Nanobody variants against a Bacteroidales DUF3408 protein

The target is a DUF3408 domain-containing protein from Bacteroidales.

Target sequence: MSANVCREYPTPKRISAKIRRGTLEAYKQAFLVPAKLTDRRAVYLSRETQERADFVVRRLGDRDANLSSFVEHIVRAHLEDYAEEIEEWRNL

Starting nanobody sequence: QGQLVESGGGLVQPGGSLRLSCADAGDNIYFSLMAWYRQAPGKERELVARIGFLGSPYYADFVKGRFTISRDNAKSTLYLQMNSLKPEDTAMYYCARLSLNSEPGEYDYWGQGTRVTVSA

Backbone model:
């Protein structure tokens, strides 16, 4: 794998390992569990975005995690986070 | 099965402050959508503030910068800091939680509520 220059993220300095493990477990439970997808339709990601998402699924996901469920959860989280705003904007 | 328990309500004079707490004793609240609603006597329950799955806050227009929603994930607790309280803020305040993997449309659980009374 070629050495690409990546953005360095701040390292937690005072957050305990217990808290960090709890956060990871919550992330996995929210985003990396299987989703039941009915009436599925394809959507496409850019190659870079797909590779980054797949990396997360492979590294943090359990055996049943997959890219489609991960993307589904991310999109749903966004739609719920902005549901009120979207409704307001729709009526502008 | 999660349980939401609100506290911090009480009687306060106009212009005063209260901090409401909502503890989830049964579960980790990271990456959950959580909200405060209120219901005054004879009125419909209405959204006060919501913190999203990704931490984005939303406030009803009547809040006008007076309230702040936050959460402490280590304590599994949602907060509502209420400043500059007015008599029209008098209501029963409820917290609610929605998990990302739940069926859309309704919150998973509601608390029993904590009473806020703002009067001279």
């Amino acid at each position: 794998m070629s050495a690409n220059v990546c953005r360095e993220y701040p390292t937690p300095k005072r957050i305990s390992a217990k808290i960090r493990r709890g956060t990871l477990e919550a992330y996995k439970q929210a985003f990396l569990v299987p989703a039941k997808l009915t009436d599925r339709r394809a959507v496409y990601l850019s190659r870079e975005t797909q590779e980054r998402a797949d990396f997360v699924v492979r590294r943090l996901g359990d055996r049943d995690a997959n890219l489609s469920s991960f993307v589904e959860h991310i999109v749903r989280a966004h739609l719920e986070d902005y549901a009120e705003e979207i409704e307001e904007w729709r009526n502008l | 099965q999660g349980q939401l328990v609100e506290s911090g309500g009480g009687l306060v004079q106009p212009g005063g402050s209260l901090r409401l707490s909502c503890a989830d004793a049964g579960d980790n609240i990271y990456f959950s959508l959580m909200a405060w609603y209120r219901q005054a006597p004879g009125k419909e329950r209405e959204l006060v503030a919501r913190i999203g799955f990704l931490g984005s806050p939303y406030y009803a227009d009547f809040v006008k910068g007076r309230f702040t929603i936050s959460r402490d994930n280590a304590k599994s607790t949602l907060y509502l800091q209420m400043n500059s309280l007015k008599p029209e803020d008098t209501a029963m305040y409820y917290c609610a939680r929605l998990s990302l993997n739940s069926e859309p449309g309704e919150y998973d659980y509601w608390g029993q509520g904590t009473r806020v009374t703002v009067s001279a």

Every structure and binding effect described here is a computed prediction, not a measurement.

The first variant makes the substitution Y58N in the starting design, the initial template (numbering is sequential along each chain). Binder Tyr58, in CDR2, lies against target Glu84, Glu85 and Glu88 and hydrogen-bonds to Glu88. After Y58N, the binder is predicted to bind more loosely, so the template stays. The variant cannot be placed reliably on the target, but asparagine may be too short to cover these glutamates.

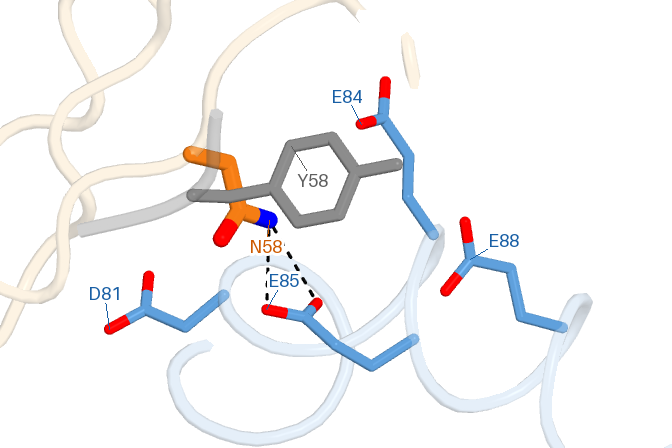
Y58N near target Asp81, Glu84, Glu85 and Glu88, with the old side chain gray, the new one orange and target residues blue. Dashes in these pictures mark polar contacts in a single prediction; the text counts only contacts that most of the models share.

S56K replaces a CDR2 serine that hydrogen-bonds to target Asp81. In simulations of the complex, this variant is predicted to bind more favorably than the template, and it takes the template's place. Lys56 rests against target Asp81 and Tyr82 and forms a salt bridge with Glu85. Among other shifts, binder Arg50 gives up its own bridge to Glu85 and its bond to the Asp81 backbone. A long, positive side chain probably suits this acidic patch well enough to outweigh those losses.

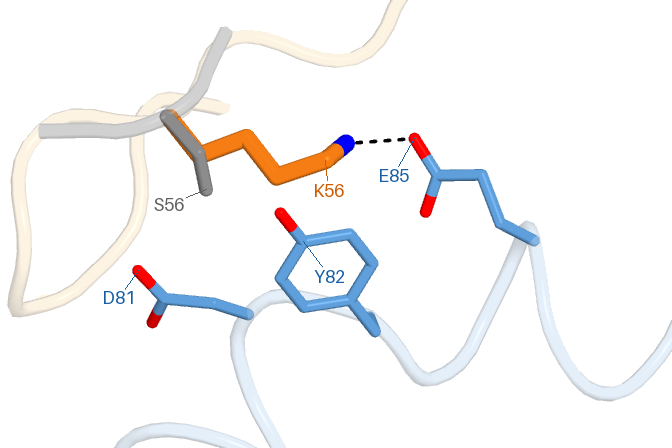
S56K beside target Asp81, Tyr82 and Glu85.

L100D changes a CDR3 leucine that contacts target Ala30, Phe31, His73, Arg76 and Ala77. The predicted affinity comes out far behind the template's. No dependable model of the complex emerges. A plausible reason is that aspartate removes nonpolar surface and brings a charge, costly to bury, into a partly hydrophobic site.

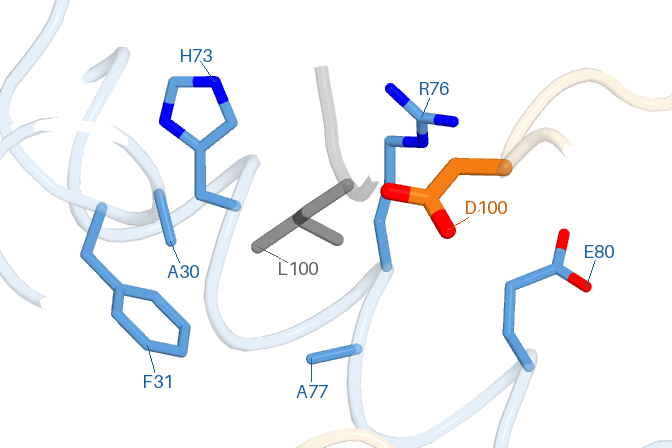
L100D laid onto the template's pose, with target Ala30, Phe31, His73, Arg76, Ala77 and Glu80.

L98R alters a CDR3 leucine that has no steady contact with the target. After this substitution, the binder is expected to bind tighter, and S56K/L98R becomes the template. Arg98 forms a salt bridge with target Glu80. Elsewhere, binder Leu54 reaches target His78, while the backbones of binder Leu100 and Ser102 lose hydrogen bonds to target Arg76. The gain likely comes from turning an idle position into a partner for an acidic residue.

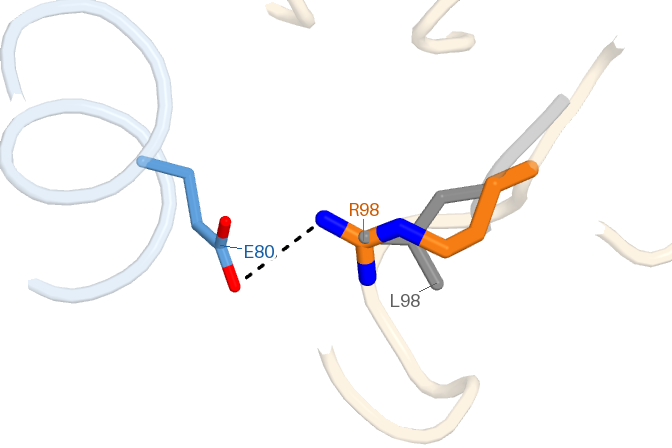
L98R beside target Glu80.

R98Y exchanges that arginine, paired with target Glu80, for tyrosine. From the simulations, the variant is expected to bind less favorably than the template. Tyr98 only grazes Glu80 and binder Leu54 loses target His78, although binder Arg50 gains a hydrogen bond to the Glu80 backbone. A large, neutral side chain apparently cannot stand in for the positive charge.

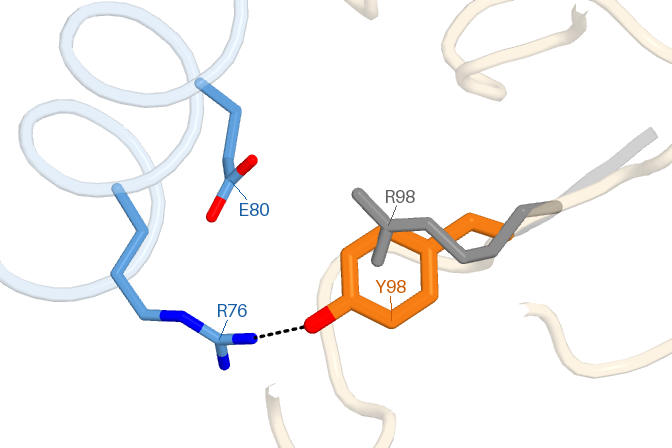
R98Y with target Arg76 and Glu80.

N28I replaces a CDR1 asparagine that touches target Gly22. The computed affinity comes out about even with that of the template, which keeps Asn28. Ile28 touches the same glycine, suggesting that this contact accepts either a polar or a nonpolar side chain.

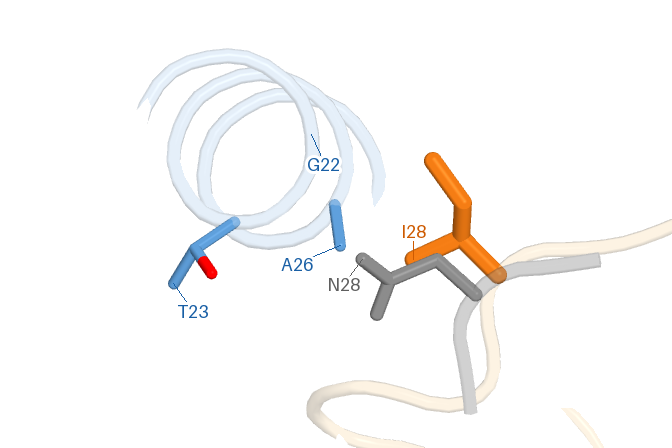
N28I near target Gly22, Thr23 and Ala26.

N101Q lengthens a CDR3 asparagine that hydrogen-bonds to target His73 and the backbone of target Gln29. After N101Q, the binder is predicted to bind tighter, and the template becomes S56K/L98R/N101Q. Gln101 keeps the His73 bond, moves the backbone bond to target Ala30 and settles against target Val33 and His73. The extra methylene seems to let the amide keep polar partners while the side chain covers more of the surface.

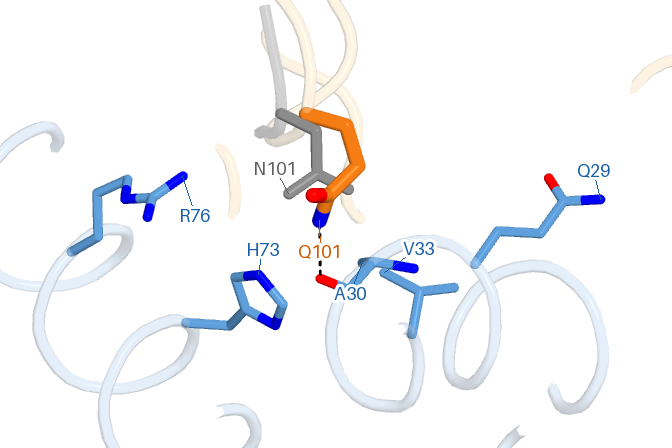
N101Q among target Gln29, Ala30, Val33, His73 and Arg76.

G52D adds a side chain to a CDR2 glycine that just brushes target Asp81. In simulations, the variant is predicted to bind far less favorably than the template. Its position on the target is too uncertain to read contacts from. The new carboxylate may repel Asp81, or the loop may have no room for a side chain here; this variant does not separate the two explanations.

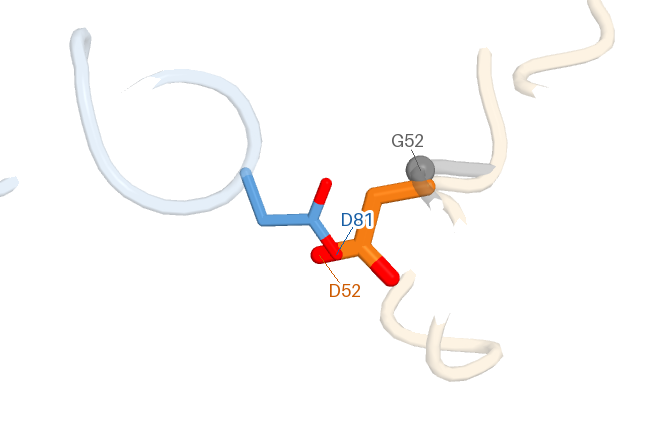
G52D laid onto the template's pose, beside target Asp81.

K56G removes the lysine side chain that lies along target Asp81, Tyr82 and Glu85 and pairs with the charge of Glu85. The predicted affinity falls far behind the template's. Gly56 keeps only a faint contact with Asp81. Losing both the salt bridge and the surface contact is the likely cost, consistent with the advantage of lysine over serine, and glycine may also loosen the loop.

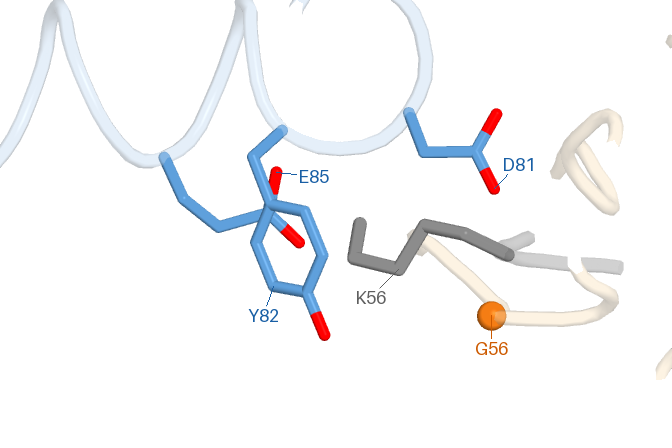
K56G with target Asp81, Tyr82 and Glu85.

F53N replaces a CDR2 phenylalanine that sits against target Ala77 and Glu80 and bonds to target Asp81 through its own backbone. After F53N, the binder is expected to bind much more loosely. Asn53 still touches Ala77 and adds hydrogen bonds to Glu80 and Asp81, but other contacts shift, and binder Gln101 loses its bond to target His73. The added bonds, which must compete with water, probably do not repay the loss of the aromatic ring.

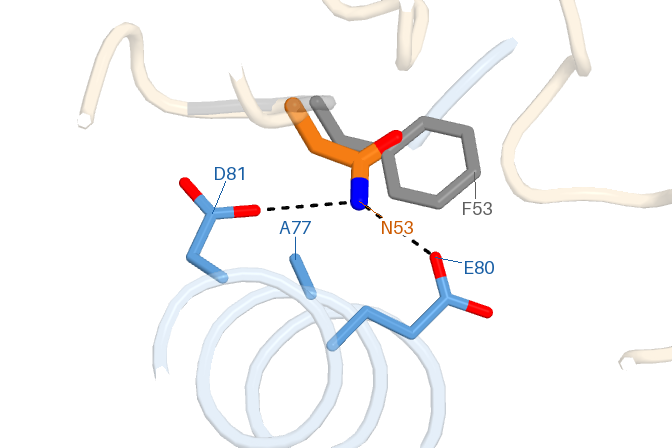
F53N beside target Ala77, Glu80 and Asp81.

F31N changes binder Phe31, in CDR1, which contacts Ala26, Tyr27 and Phe31 of the target. In the simulated complex, the variant's computed binding is less favorable than the template's. Of those partners, Asn31 retains only the target's Phe31. A small amide appears to be a poor match for this hydrophobic, aromatic patch, and a new contact between binder Ala74 and target Ile19 does not make up the difference.

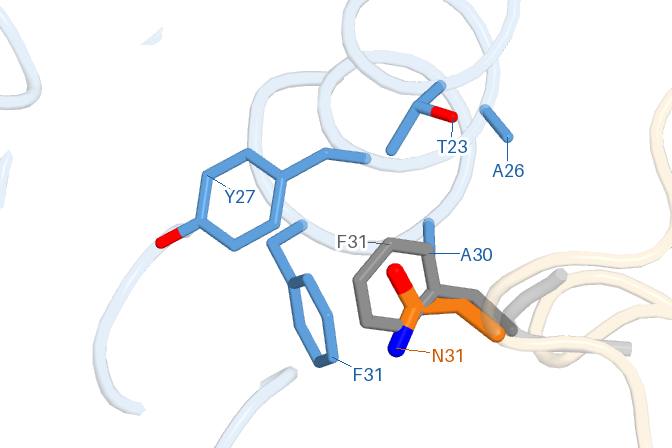
F31N near target Thr23, Ala26, Tyr27, Ala30 and Phe31.

L54Y replaces a CDR2 leucine that contacts target Ala77, His78 and Asp81, with a hydrogen bond from its backbone to Asp81. Set against the template, the predicted affinity comes out roughly level, and Leu54 stays. Tyr54 keeps the backbone bond and Ala77, and trades its fit against His78 and Asp81 for contact with target Phe31. The gains and losses seem to cancel.

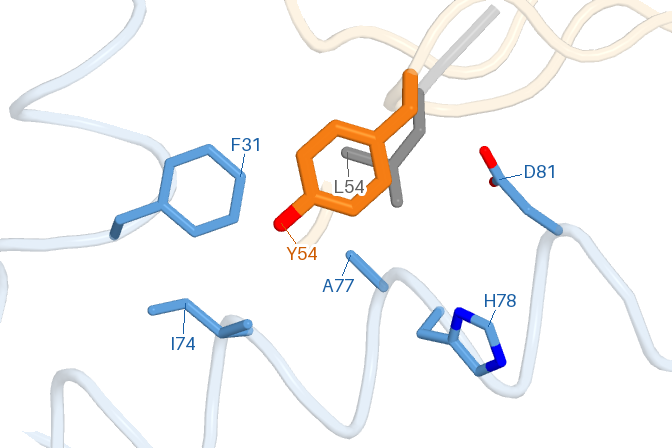
L54Y among target Phe31, Ile74, Ala77, His78 and Asp81.

Q101G removes the glutamine side chain that touches target Val33 and hydrogen-bonds to target His73 and the Ala30 backbone. After this substitution, predicted binding is looser. Gly101 makes no lasting contact with the target. Taken with the asparagine comparison, this suggests that the position rewards a polar side chain with enough reach.

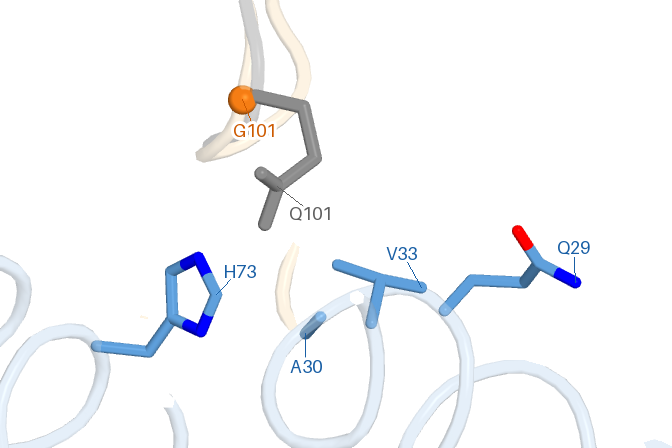
Q101G with target Gln29, Ala30, Val33 and His73.

L54V shortens the leucine that lies against target Ala77, His78 and Asp81. In simulations, the variant is predicted to bind less favorably than the template. Val54 holds on to Asp81, backbone bond included, but reaches neither Ala77 nor His78. Unlike tyrosine, it finds no new partner in exchange, so insufficient length is the likely problem.

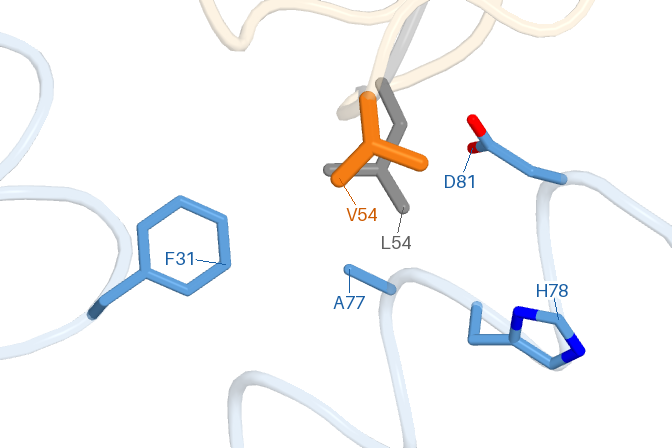
L54V near target Phe31, Ala77, His78 and Asp81.

N28S alters binder Asn28, which in the current template touches target Gly22 and Ala26 and hydrogen-bonds to target Thr23. The computed affinity comes out about even, and the template is unchanged. Ser28 only skims Gly22 and Ala26 and lacks the Thr23 bond, while binder Gln101 picks up a bond to the backbone of target Gln29. The asparagine's contacts appear to be worth little.

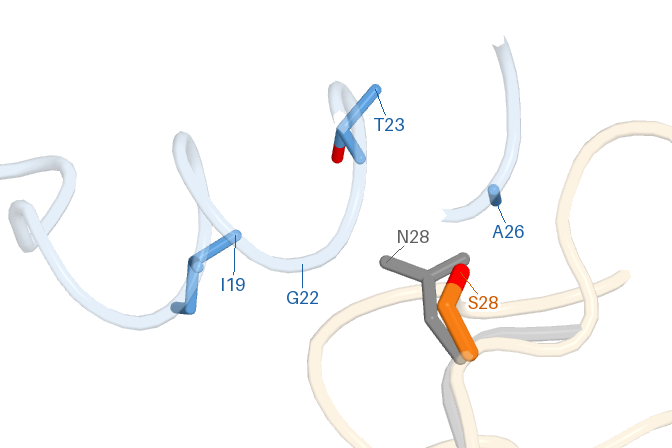
N28S with target Ile19, Gly22, Thr23 and Ala26.

L54W puts tryptophan in place of the leucine contacting target Ala77, His78 and Asp81. After L54W, the binder is predicted to bind much as before, so leucine is retained. Trp54 keeps the backbone bond and spreads over target Phe31, Ile74, Ala77 and Asp81, leaving His78. Leucine, tyrosine and tryptophan all reach Ala77 where valine does not, which suggests a minimum size beyond which bulk adds little.

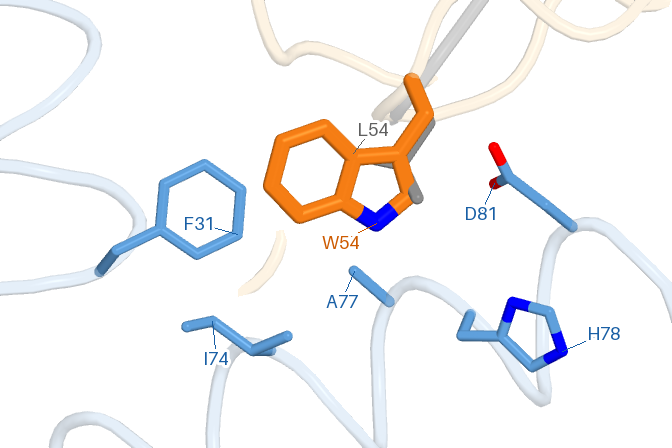
L54W among target Phe31, Ile74, Ala77, His78 and Asp81.

R98H replaces the arginine that forms the salt bridge with target Glu80. From simulations of the complex, the variant is expected to bind less favorably than the template. His98 has no stable target partner, and contacts elsewhere are both gained and lost. Histidine is shorter and mostly uncharged at neutral pH, so, as with tyrosine, the missing charge pair is the probable cause.

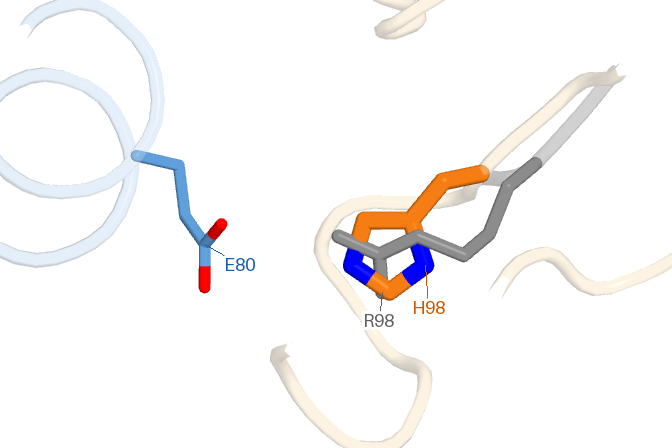
R98H beside target Glu80.

F53K swaps the ring resting on target Ala77 and Glu80 for a lysine. The predicted affinity comes out far behind the template's. Lys53 keeps Ala77 and the backbone bond to target Asp81 but forms no salt bridge, and binder Leu100 loses contact with target Phe31 and His73. As with asparagine, the ring's broad nonpolar face seems to be missed. Nearby acids do not by themselves make a position suitable for a positive charge.

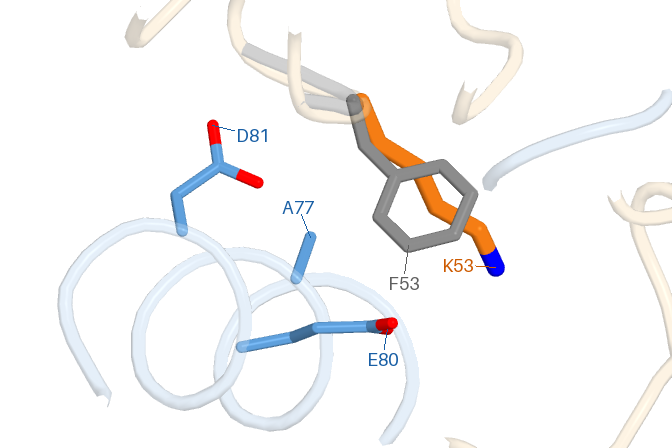
F53K with target Ala77, Glu80 and Asp81.

N28V replaces the asparagine that contacts target Gly22 and Ala26 and bonds to target Thr23. After N28V, the binder is expected to bind about as before, and the template stands. Val28 touches only Gly22. Isoleucine, serine and valine all fare about as well as asparagine, so this position probably contributes little.

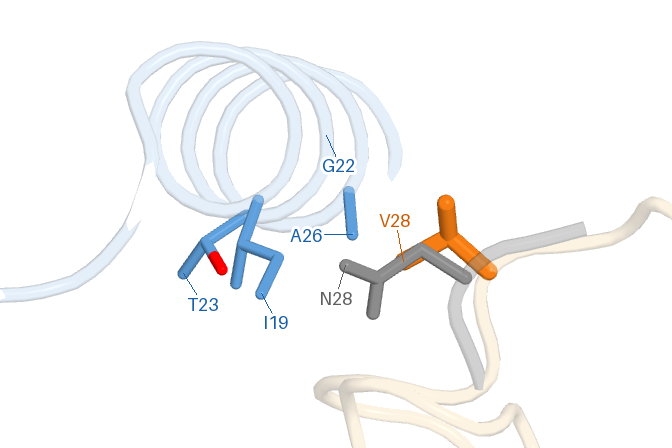
N28V near target Ile19, Gly22, Thr23 and Ala26.

The best design overall is S56K/L98R/N101Q. It is predicted to bind far better than the starting nanobody, and its interface is modelled with moderate confidence.

Final sequence: QGQLVESGGGLVQPGGSLRLSCADAGDNIYFSLMAWYRQAPGKERELVARIGFLGKPYYADFVKGRFTISRDNAKSTLYLQMNSLKPEDTAMYYCARRSLQSEPGEYDYWGQGTRVTVSA

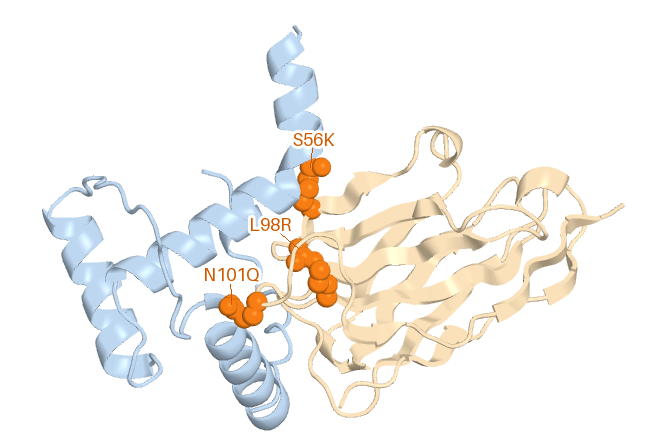
The whole final complex, with the target pale blue, the binder pale orange and the S56K/L98R/N101Q side chains as orange spheres.

The predictions favor a binder that combines nonpolar contact with well-placed positive charge. Binder Phe31, Phe53 and Leu100 cover the surface around target Ala26, Tyr27, Phe31 and Ala77, and large hydrophobic side chains suit them. Binder position 54 appears to need at least the reach of leucine, and tyrosine is preferred to asparagine at 58. Along the target's acidic helical face, long basic side chains are favored: binder Arg98 pairs with Glu80 and binder Lys56 with Glu85, while binder Arg50, never varied, pairs with Glu84. At binder position 101, glutamine is preferred for reaching target Ala30, Val33 and His73. Binder position 28 tolerates every residue tried.

The predictions argue against aspartate at binder positions 52 and 100, polar or charged replacements for the ring at 53, and a small amide at 31. They also disfavor neutral residues at 98 and shorter side chains at 54, 56 and 101.